The starting design was a 118-residue nanobody set against the RRM domain of C902.04, an uncharacterized RNA-binding protein from Schizosaccharomyces pombe.

Target sequence: TALEVRNIPEEHFNEENIRSFFSKFGVLEKVELNPTHHSCVLEFTSHEAANNAWSSPEPIFNNRFIKIFWYNP

Starting nanobody: EVQLVESGGRLVRTGGSLRLSCAASGSTDSIYLVGWFRQAPGKEREVVALIRWKIGSPWHADFVKGRFTISRDNAKNTVYLQMNSLKPEDTAVYYCAAIDDDDDPEYWGQGTQVTVSS

Predicted starting complex, target first:
């Protein structure tokens, strides 16, 4: 139910920017930054919102190299 | 490695339609995104449309929304760009590109010319 967003450039790597972009898909319950990997973990309050975000090819921060995967701890 | 071959570009009149094809071969299972890009003379290359390779979910830039449609044929490993209501400002070389899911190599086709006459 959680997503991992990878390859986030330093200029966008903060919780406010991440929440601002991803809130279009639904309400975010958790944003956990991992600065050593330039990644973050996102949890939406609904599975539908998470699935919509995961499947979207929209360039995140106009950067097609930022990728979204299902998080598997 | 992935090879991409575009086809279908030609001269068409304003208001016309055209379908571009991008055939993918090689290590296609590792592809994350495929997209169409274009570059007009004297301008920077710009993204037109993207599709999640395995899922088939599309995205279109605002300047083509409602006119262009990206799609994928899973059986043929081919991505299409259906272009309707073409305008002279759509004149450009159209490139297909693929982005891998683990590293950031981009694979590019050689381009196909689309020319829209008044």

The structures and binding effects here are all model predictions, and experiments might show something different. Residues are numbered sequentially along each chain, not by an antibody scheme.

The nanobody's CDR2 lay along the target from Trp54 to Pro59, where a helix runs into a loop. CDR1 reached both that loop and the target strand from Lys67 to Phe69. CDR3 met the same strand and the target's Arg64 and Phe65, with binder Glu106 forming a salt bridge to the arginine and framework Phe37 resting against it.

The first design changed binder Ser57 to Leu in CDR2. The serine had touched target Ser55 and hydrogen-bonded to its backbone. With this mutation, the binder was predicted to grip the target worse, and the starting design remained the running best. The variant could not be placed reliably, but a leucine side chain cannot make that hydrogen bond, and in this setting perhaps nothing made up for it.

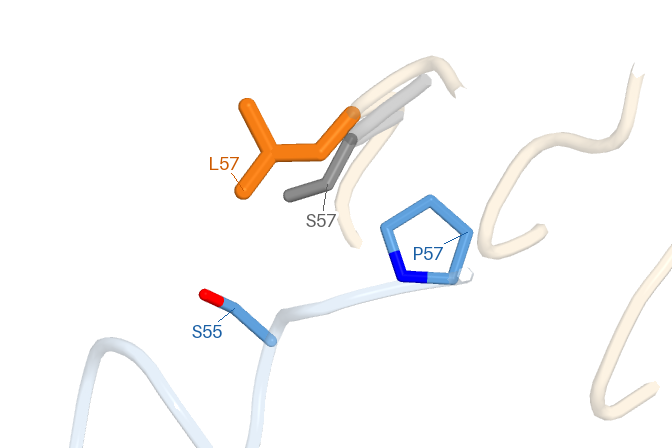
Binder Ser57 to Leu beside target Ser55 and Pro57, with the old side chain gray, the new one orange and the target's residues blue. Dashes in these pictures mark polar contacts in a single prediction; the text goes by what most predictions agree on, which may be fewer bonds.

The next design combined Leu33 to Met, Arg52 to Glu and Ile99 to Arg, one in each CDR. Leu33 and Arg52 had touched target Pro57, Arg52 also bonding to the backbone of target Trp54, while Ile99 had lain against target Arg64 and Phe65. When these were applied, contact with the target was expected to weaken greatly, and none was kept. No dependable pose emerged. Glutamate cannot donate a hydrogen bond as arginine does, and a new positive charge near target Arg64 may have been repelled, though no mutation could be singled out.

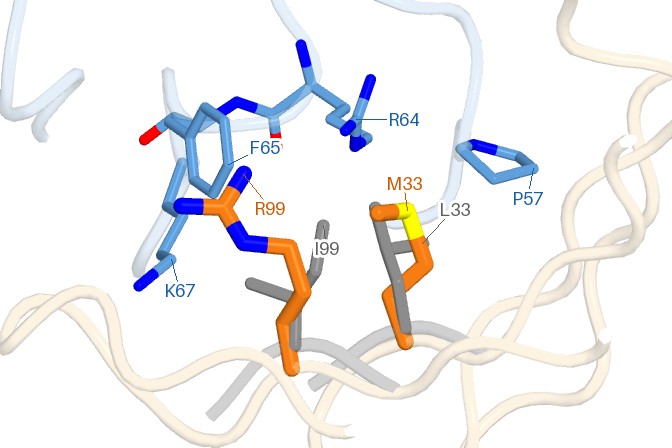
Binder Ile99 to Arg and Leu33 to Met, laid onto the earlier pose, with target Pro57, Arg64, Phe65 and Lys67.

In CDR3, Asp104 to Tyr replaced a residue that had leaned on target Phe65. With it, the modelled complex seemed about as tightly bound, so the aspartate stayed. The tyrosine kept that contact and reached target Asn7, and the backbone of binder Asp102 gained a hydrogen bond to target Lys67. Why these additions brought no clear benefit was not apparent.

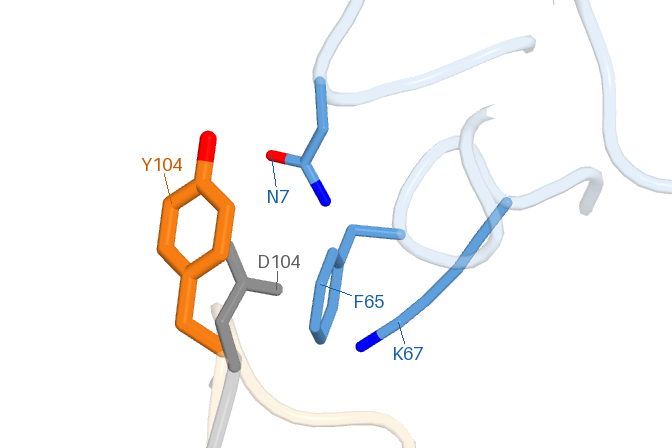
Binder Asp104 to Tyr, with target Asn7, Phe65 and Lys67.

Tyr32 to Val, Leu50 to Phe and Asp101 to Ala came together. In CDR1, Tyr32 had rested on target Lys67 and Phe69 and hydrogen-bonded to the backbone of Ile68 between them. Leu50 in CDR2 had touched target Pro59, and Asp101 in CDR3 had met target Phe69. The mutations left the nanobody a far weaker predicted binder and were dropped. Its position became uncertain. Valine's short reach and missing hydroxyl, or crowding by phenylalanine, could each have contributed.

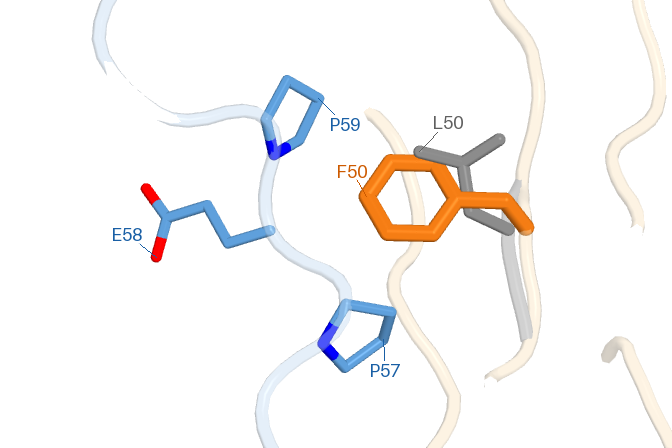
Binder Leu50 to Phe, laid onto the earlier pose, with target Pro57, Glu58 and Pro59.

Arg52 to Lys altered the CDR2 residue that had bonded to the backbone of target Trp54 and touched target Pro57. With lysine, the binder was predicted to grip better, and this became the running best. Lys52 preserved both interactions and also met target Ser56, although the backbone of binder Asp103 lost its hydrogen bond to target Lys67. A slimmer, still positive donor probably fitted more easily at the end of the helix, where backbone carbonyls tend to be exposed.

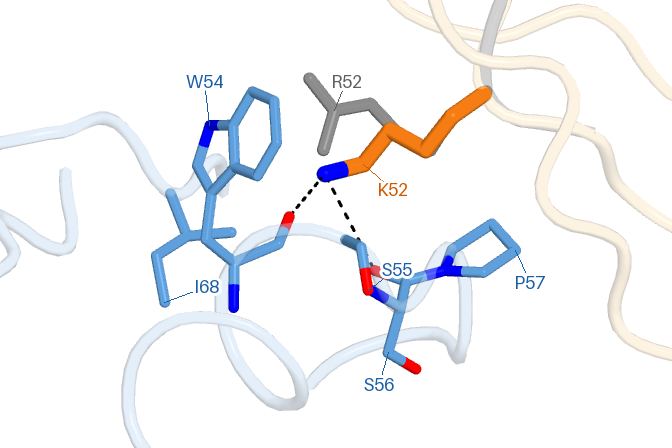
Binder Arg52 to Lys, with target Trp54, Ser55, Ser56, Pro57 and Ile68.

On that background came Leu33 to Tyr, Ser57 to Leu and Asp101 to Glu. The old residues had engaged, respectively, the target's Pro57, Ser55 backbone and Phe69. When the three were applied, contact with the target was expected to strengthen, and all joined Lys52 in the running best. Tyr33 stayed against target Pro57, hydrogen-bonded to its backbone and reached target Arg64. Leu57 traded the serine's hydrogen bond for packing against target Ser55 and Pro57, Glu101 still touched target Phe69, and Lys52 no longer pressed against target Ser56, though it bonded to that residue's backbone. Since Leu57 alone had hurt the starting design, its value seemed to depend on its neighbours, perhaps on their enclosing the proline together.

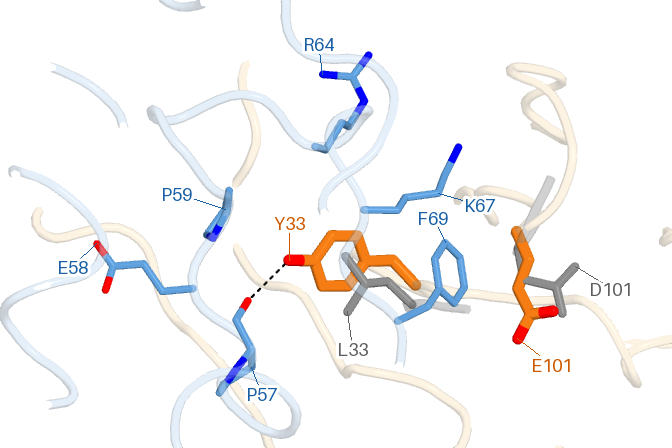
Binder Leu33 to Tyr and Asp101 to Glu, with target Pro57, Glu58, Pro59, Arg64, Lys67 and Phe69.

Another design carried Tyr33 to Trp, Lys52 to Gln and Glu101 to Lys. Tyr33 had spanned target Pro57 and Arg64, Lys52 had bonded to the target backbone at Trp54 and Ser56, and Glu101 had touched target Phe69. With these, the modelled complex seemed far more loosely bound, and they were discarded. There was no trustworthy pose to inspect. Losing the tyrosine hydroxyl or the charge at the helix end might have mattered, as might the charge reversal in CDR3.

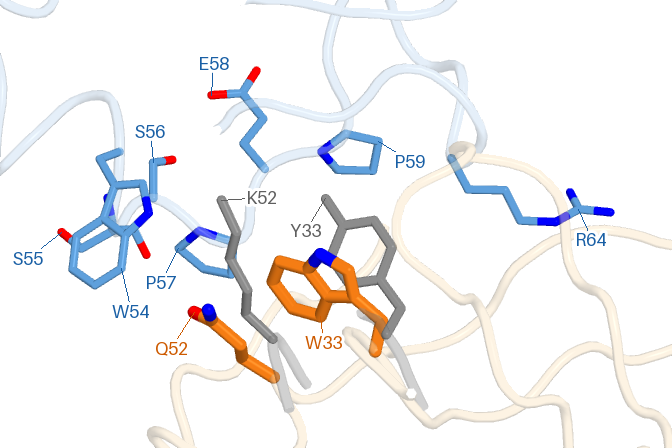
Binder Tyr33 to Trp and Lys52 to Gln, laid onto the earlier pose, with target Trp54 through Pro59 and Arg64.

Trp59 to Ile changed a CDR2 side chain that had stretched across target Pro57, Glu58 and Pro59. It left the nanobody a much weaker binder in the prediction, so tryptophan stayed. The new contacts could not be assigned with confidence. Aromatic faces pair well with proline rings, and a small branched side chain probably could not cover the same stretch of loop.

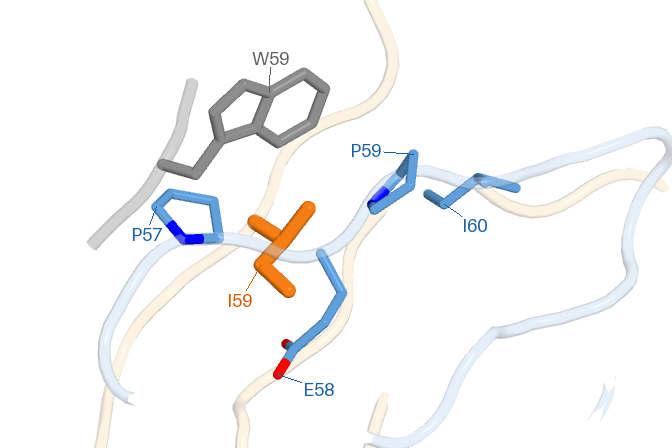
Binder Trp59 to Ile, with target Pro57, Glu58, Pro59 and Ile60.

Leu50 to Tyr replaced the binder's other contact with target Pro59. With tyrosine, the computed grip was far worse, and leucine was retained. The variant found no convincing placement. Together with the earlier design containing Phe50, this suggested too little room for an aromatic ring, although only tyrosine was tested alone.

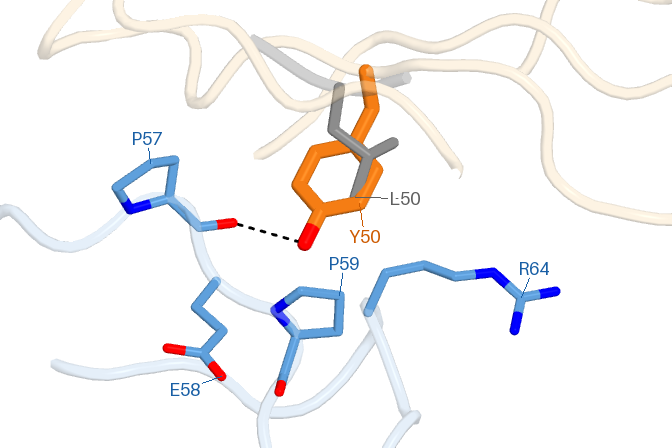
Binder Leu50 to Tyr, with target Pro57, Glu58, Pro59 and Arg64.

Tyr32 to Ser addressed the ring lying against target Lys67 and Phe69, at the residue bonded to the target's Ile68 backbone. When it was applied, contact was expected to weaken sharply, and the running best stood. The geometry was left unsettled. Serine keeps a hydroxyl, but presumably holds it too close to its own backbone and offers little surface to the strand.

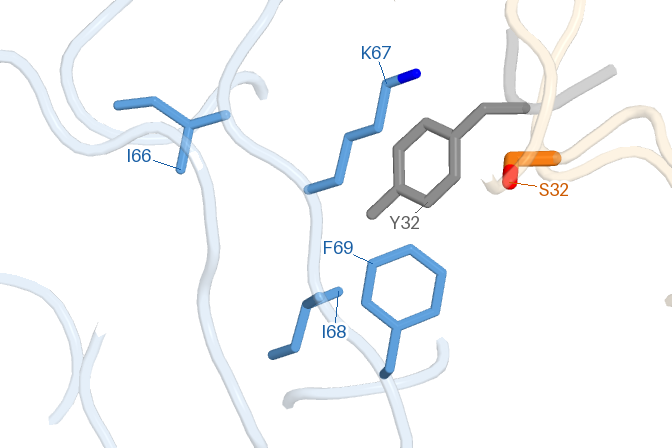
Binder Tyr32 to Ser, with target Ile66, Lys67, Ile68 and Phe69.

Tyr32 to Met put a flexible, nonpolar side chain in place of the same strand-contacting ring. With it, the predicted complex seemed much more loosely bound, and the mutation was set aside. Again the pose was unreliable. Hydrophobic length alone was apparently no substitute for a flat ring bearing a hydroxyl.

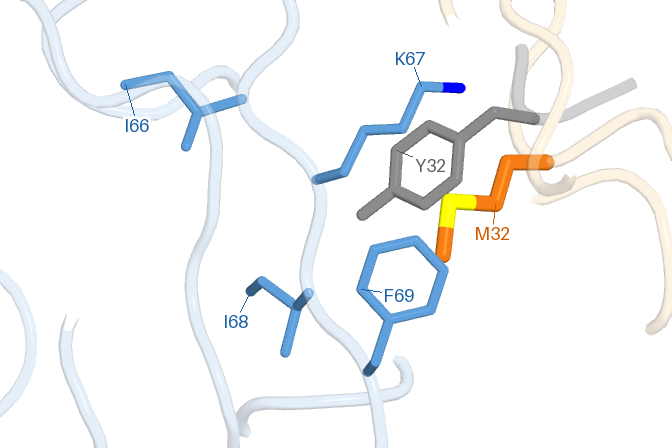
Binder Tyr32 to Met, with target Ile66, Lys67, Ile68 and Phe69.

Tyr32 to Arg brought a long, charged donor to where tyrosine had met target Lys67, Ile68 and Phe69. This left a far weaker predicted binder, so Tyr32 remained. No contacts could be read reliably. A positive charge beside target Lys67 may have been unfavorable, but the simplest explanation for all the substitutions here was loss of the tyrosine's particular fit.

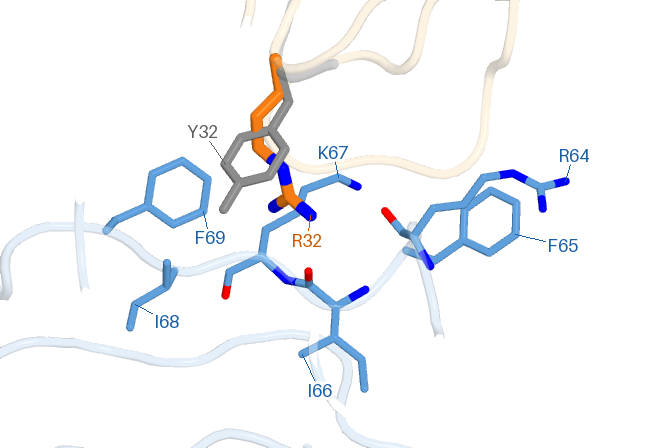
Binder Tyr32 to Arg, laid onto the earlier pose, with target Arg64 through Phe69.

Lys52 to Arg, Leu57 to Thr and Ile99 to Leu were then combined. Lys52 had bonded to the target backbone at Trp54 and Ser56, Leu57 had covered target Ser55 and Pro57, and Ile99 had touched target Arg64. With these, the binder was predicted to grip worse, and none was carried forward. Arg52 kept the bond to target Trp54 but not Ser56, Thr57 added one to the target's Ser55 backbone, and Leu99 shifted to target Phe65 and Lys67. Binder Tyr33 let go of target Pro57 and hydrogen-bonded to target Arg64 instead. The losses along the loop may have outweighed the gains, which included new contacts from binder Glu101 and Glu106.

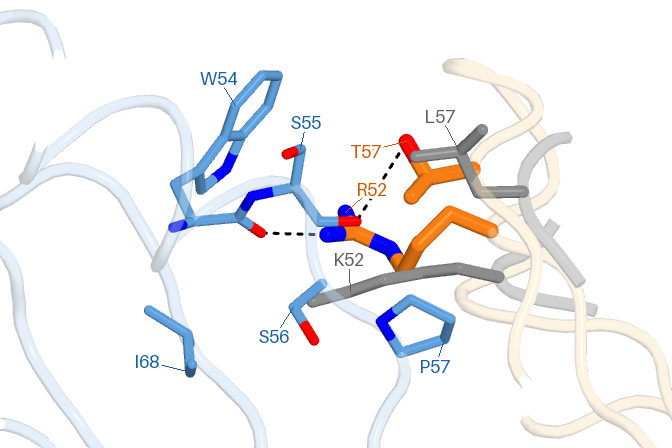
Binder Lys52 to Arg and Leu57 to Thr, with target Trp54, Ser55, Ser56, Pro57 and Ile68.

Tyr33 to Thr changed the CDR1 residue that had lain against target Pro57 and Arg64 and bonded to the proline's backbone. When it was applied, contact was expected to weaken greatly, and tyrosine was kept. Thr33 made no consistent contact with the target. Binder Leu57 also came away from target Pro57, and binder Glu101 left target Phe69 while gaining a backbone hydrogen bond to target Lys67. The tyrosine therefore seemed both to bridge a gap and to help seat the other loops.

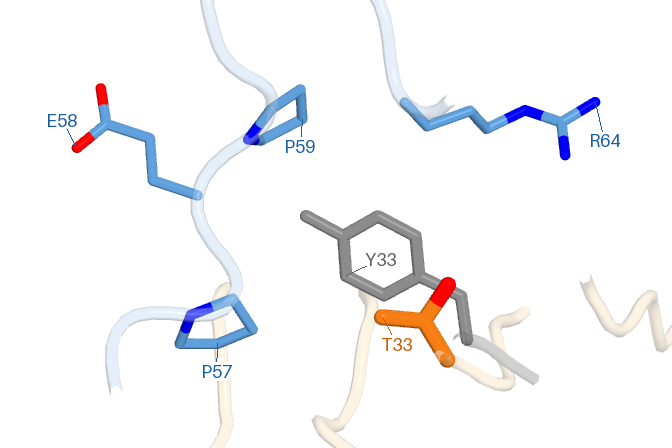
Binder Tyr33 to Thr, with target Pro57, Glu58, Pro59 and Arg64.

The following design made Pro58 to Ala, Trp59 to Asn and Glu106 to Met. Binder Pro58 had only grazed target Pro57, Trp59 had covered target Pro57 through Pro59, and Glu106 had paired with target Arg64 while touching target Phe65. With these, the modelled complex seemed far more loosely bound, and the running best was unchanged. The binder had no well-defined position. Losing the tryptophan might have sufficed, given the isoleucine result, so the worth of the salt bridge remained unknown.

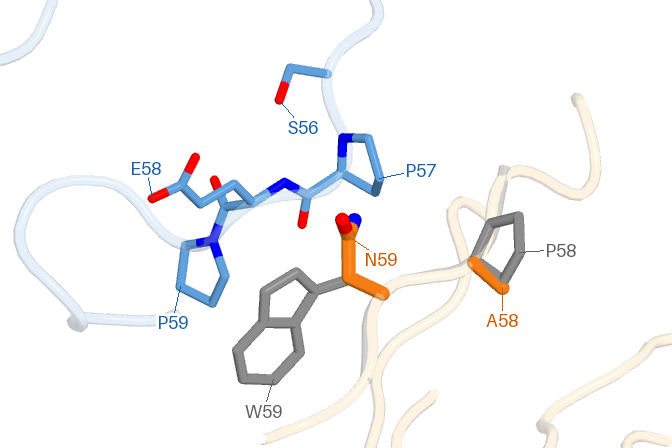
Binder Trp59 to Asn and Pro58 to Ala, laid onto the earlier pose, with target Ser56, Pro57, Glu58 and Pro59.

Leu57 to Thr was also made alone, where leucine had rested against target Ser55 and Pro57. It left the nanobody a much weaker predicted binder and was not kept. Threonine touched the same residues and added a hydrogen bond to the target's Ser55 backbone, so the contacts did not explain the drop. Leucine's larger nonpolar surface may have mattered in this background, and the milder loss alongside Arg52 and Leu99 again suggested a dependence on context.

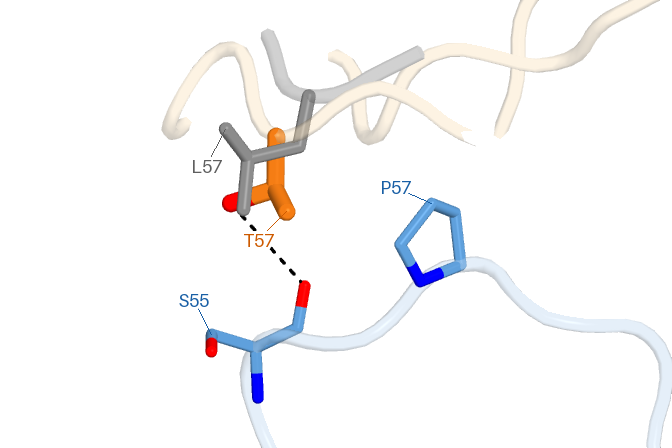
Binder Leu57 to Thr, with target Ser55 and Pro57.

Ile55 to Val shortened a CDR2 side chain that had sat against the target helix at Trp54 and Ser55. With valine, the binder was predicted to grip better, and this became the running best. Val55 touched the same residues, leaving no obvious reason for the gain. Possibly the smaller side chain settled more comfortably against the helix.

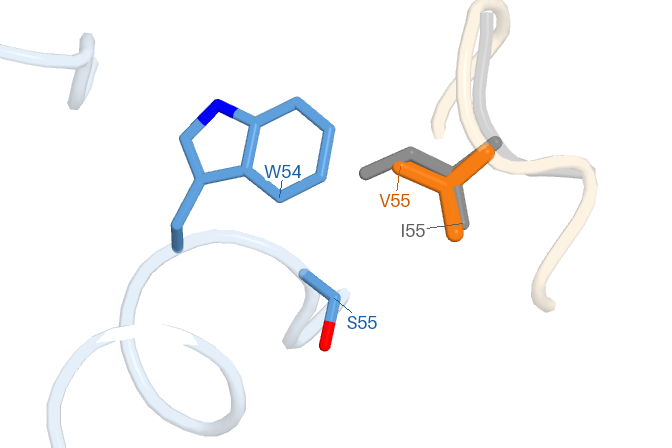
Binder Ile55 to Val, with target Trp54 and Ser55.

The best design overall thus carried Leu33 to Tyr, Arg52 to Lys, Ile55 to Val, Ser57 to Leu and Asp101 to Glu. It was predicted to bind far better than the start, with moderate confidence in the modelled interface.

Final nanobody: EVQLVESGGRLVRTGGSLRLSCAASGSTDSIYYVGWFRQAPGKEREVVALIKWKVGLPWHADFVKGRFTISRDNAKNTVYLQMNSLKPEDTAVYYCAAIDEDDDPEYWGQGTQVTVSS

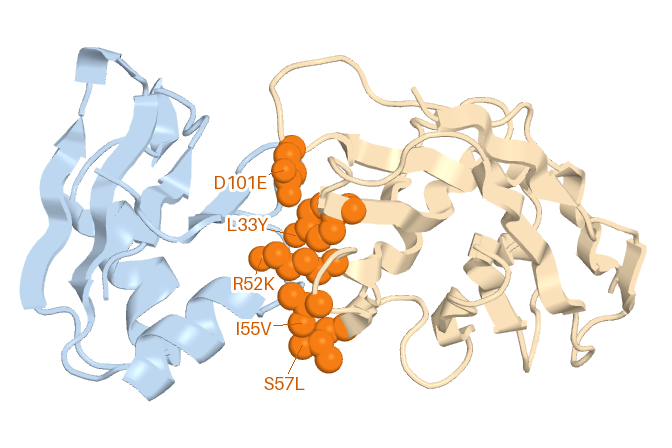
The whole final complex, with the target pale blue, the binder pale orange and the side chains that differ from the start as orange spheres.

Against this target, the predictions favored aromatic side chains laid over the strand and the proline-containing loop, supported by hydrogen bonds to the target's backbone. Binder Tyr32 served the target's Lys67 to Phe69, binder Tyr33 bridged target Pro57 and Arg64, and binder Trp59 covered target Pro57 to Pro59. Around the helix end and loop, the favored CDR2 had lysine rather than arginine at 52 and aliphatic side chains elsewhere: leucine at 50, valine at 55 and, in the company of Tyr33, Lys52 and Glu101, leucine at 57. Binder Phe37, Ile99 and Glu106 surrounded target Arg64, and binder Glu101 met target Phe69, though none of these was tested alone. The predictions disfavored replacing the binder's aromatics at 32, 33 or 59, putting a ring at 50, and exchanging the established Leu57 for threonine, even with the hydrogen bond it added.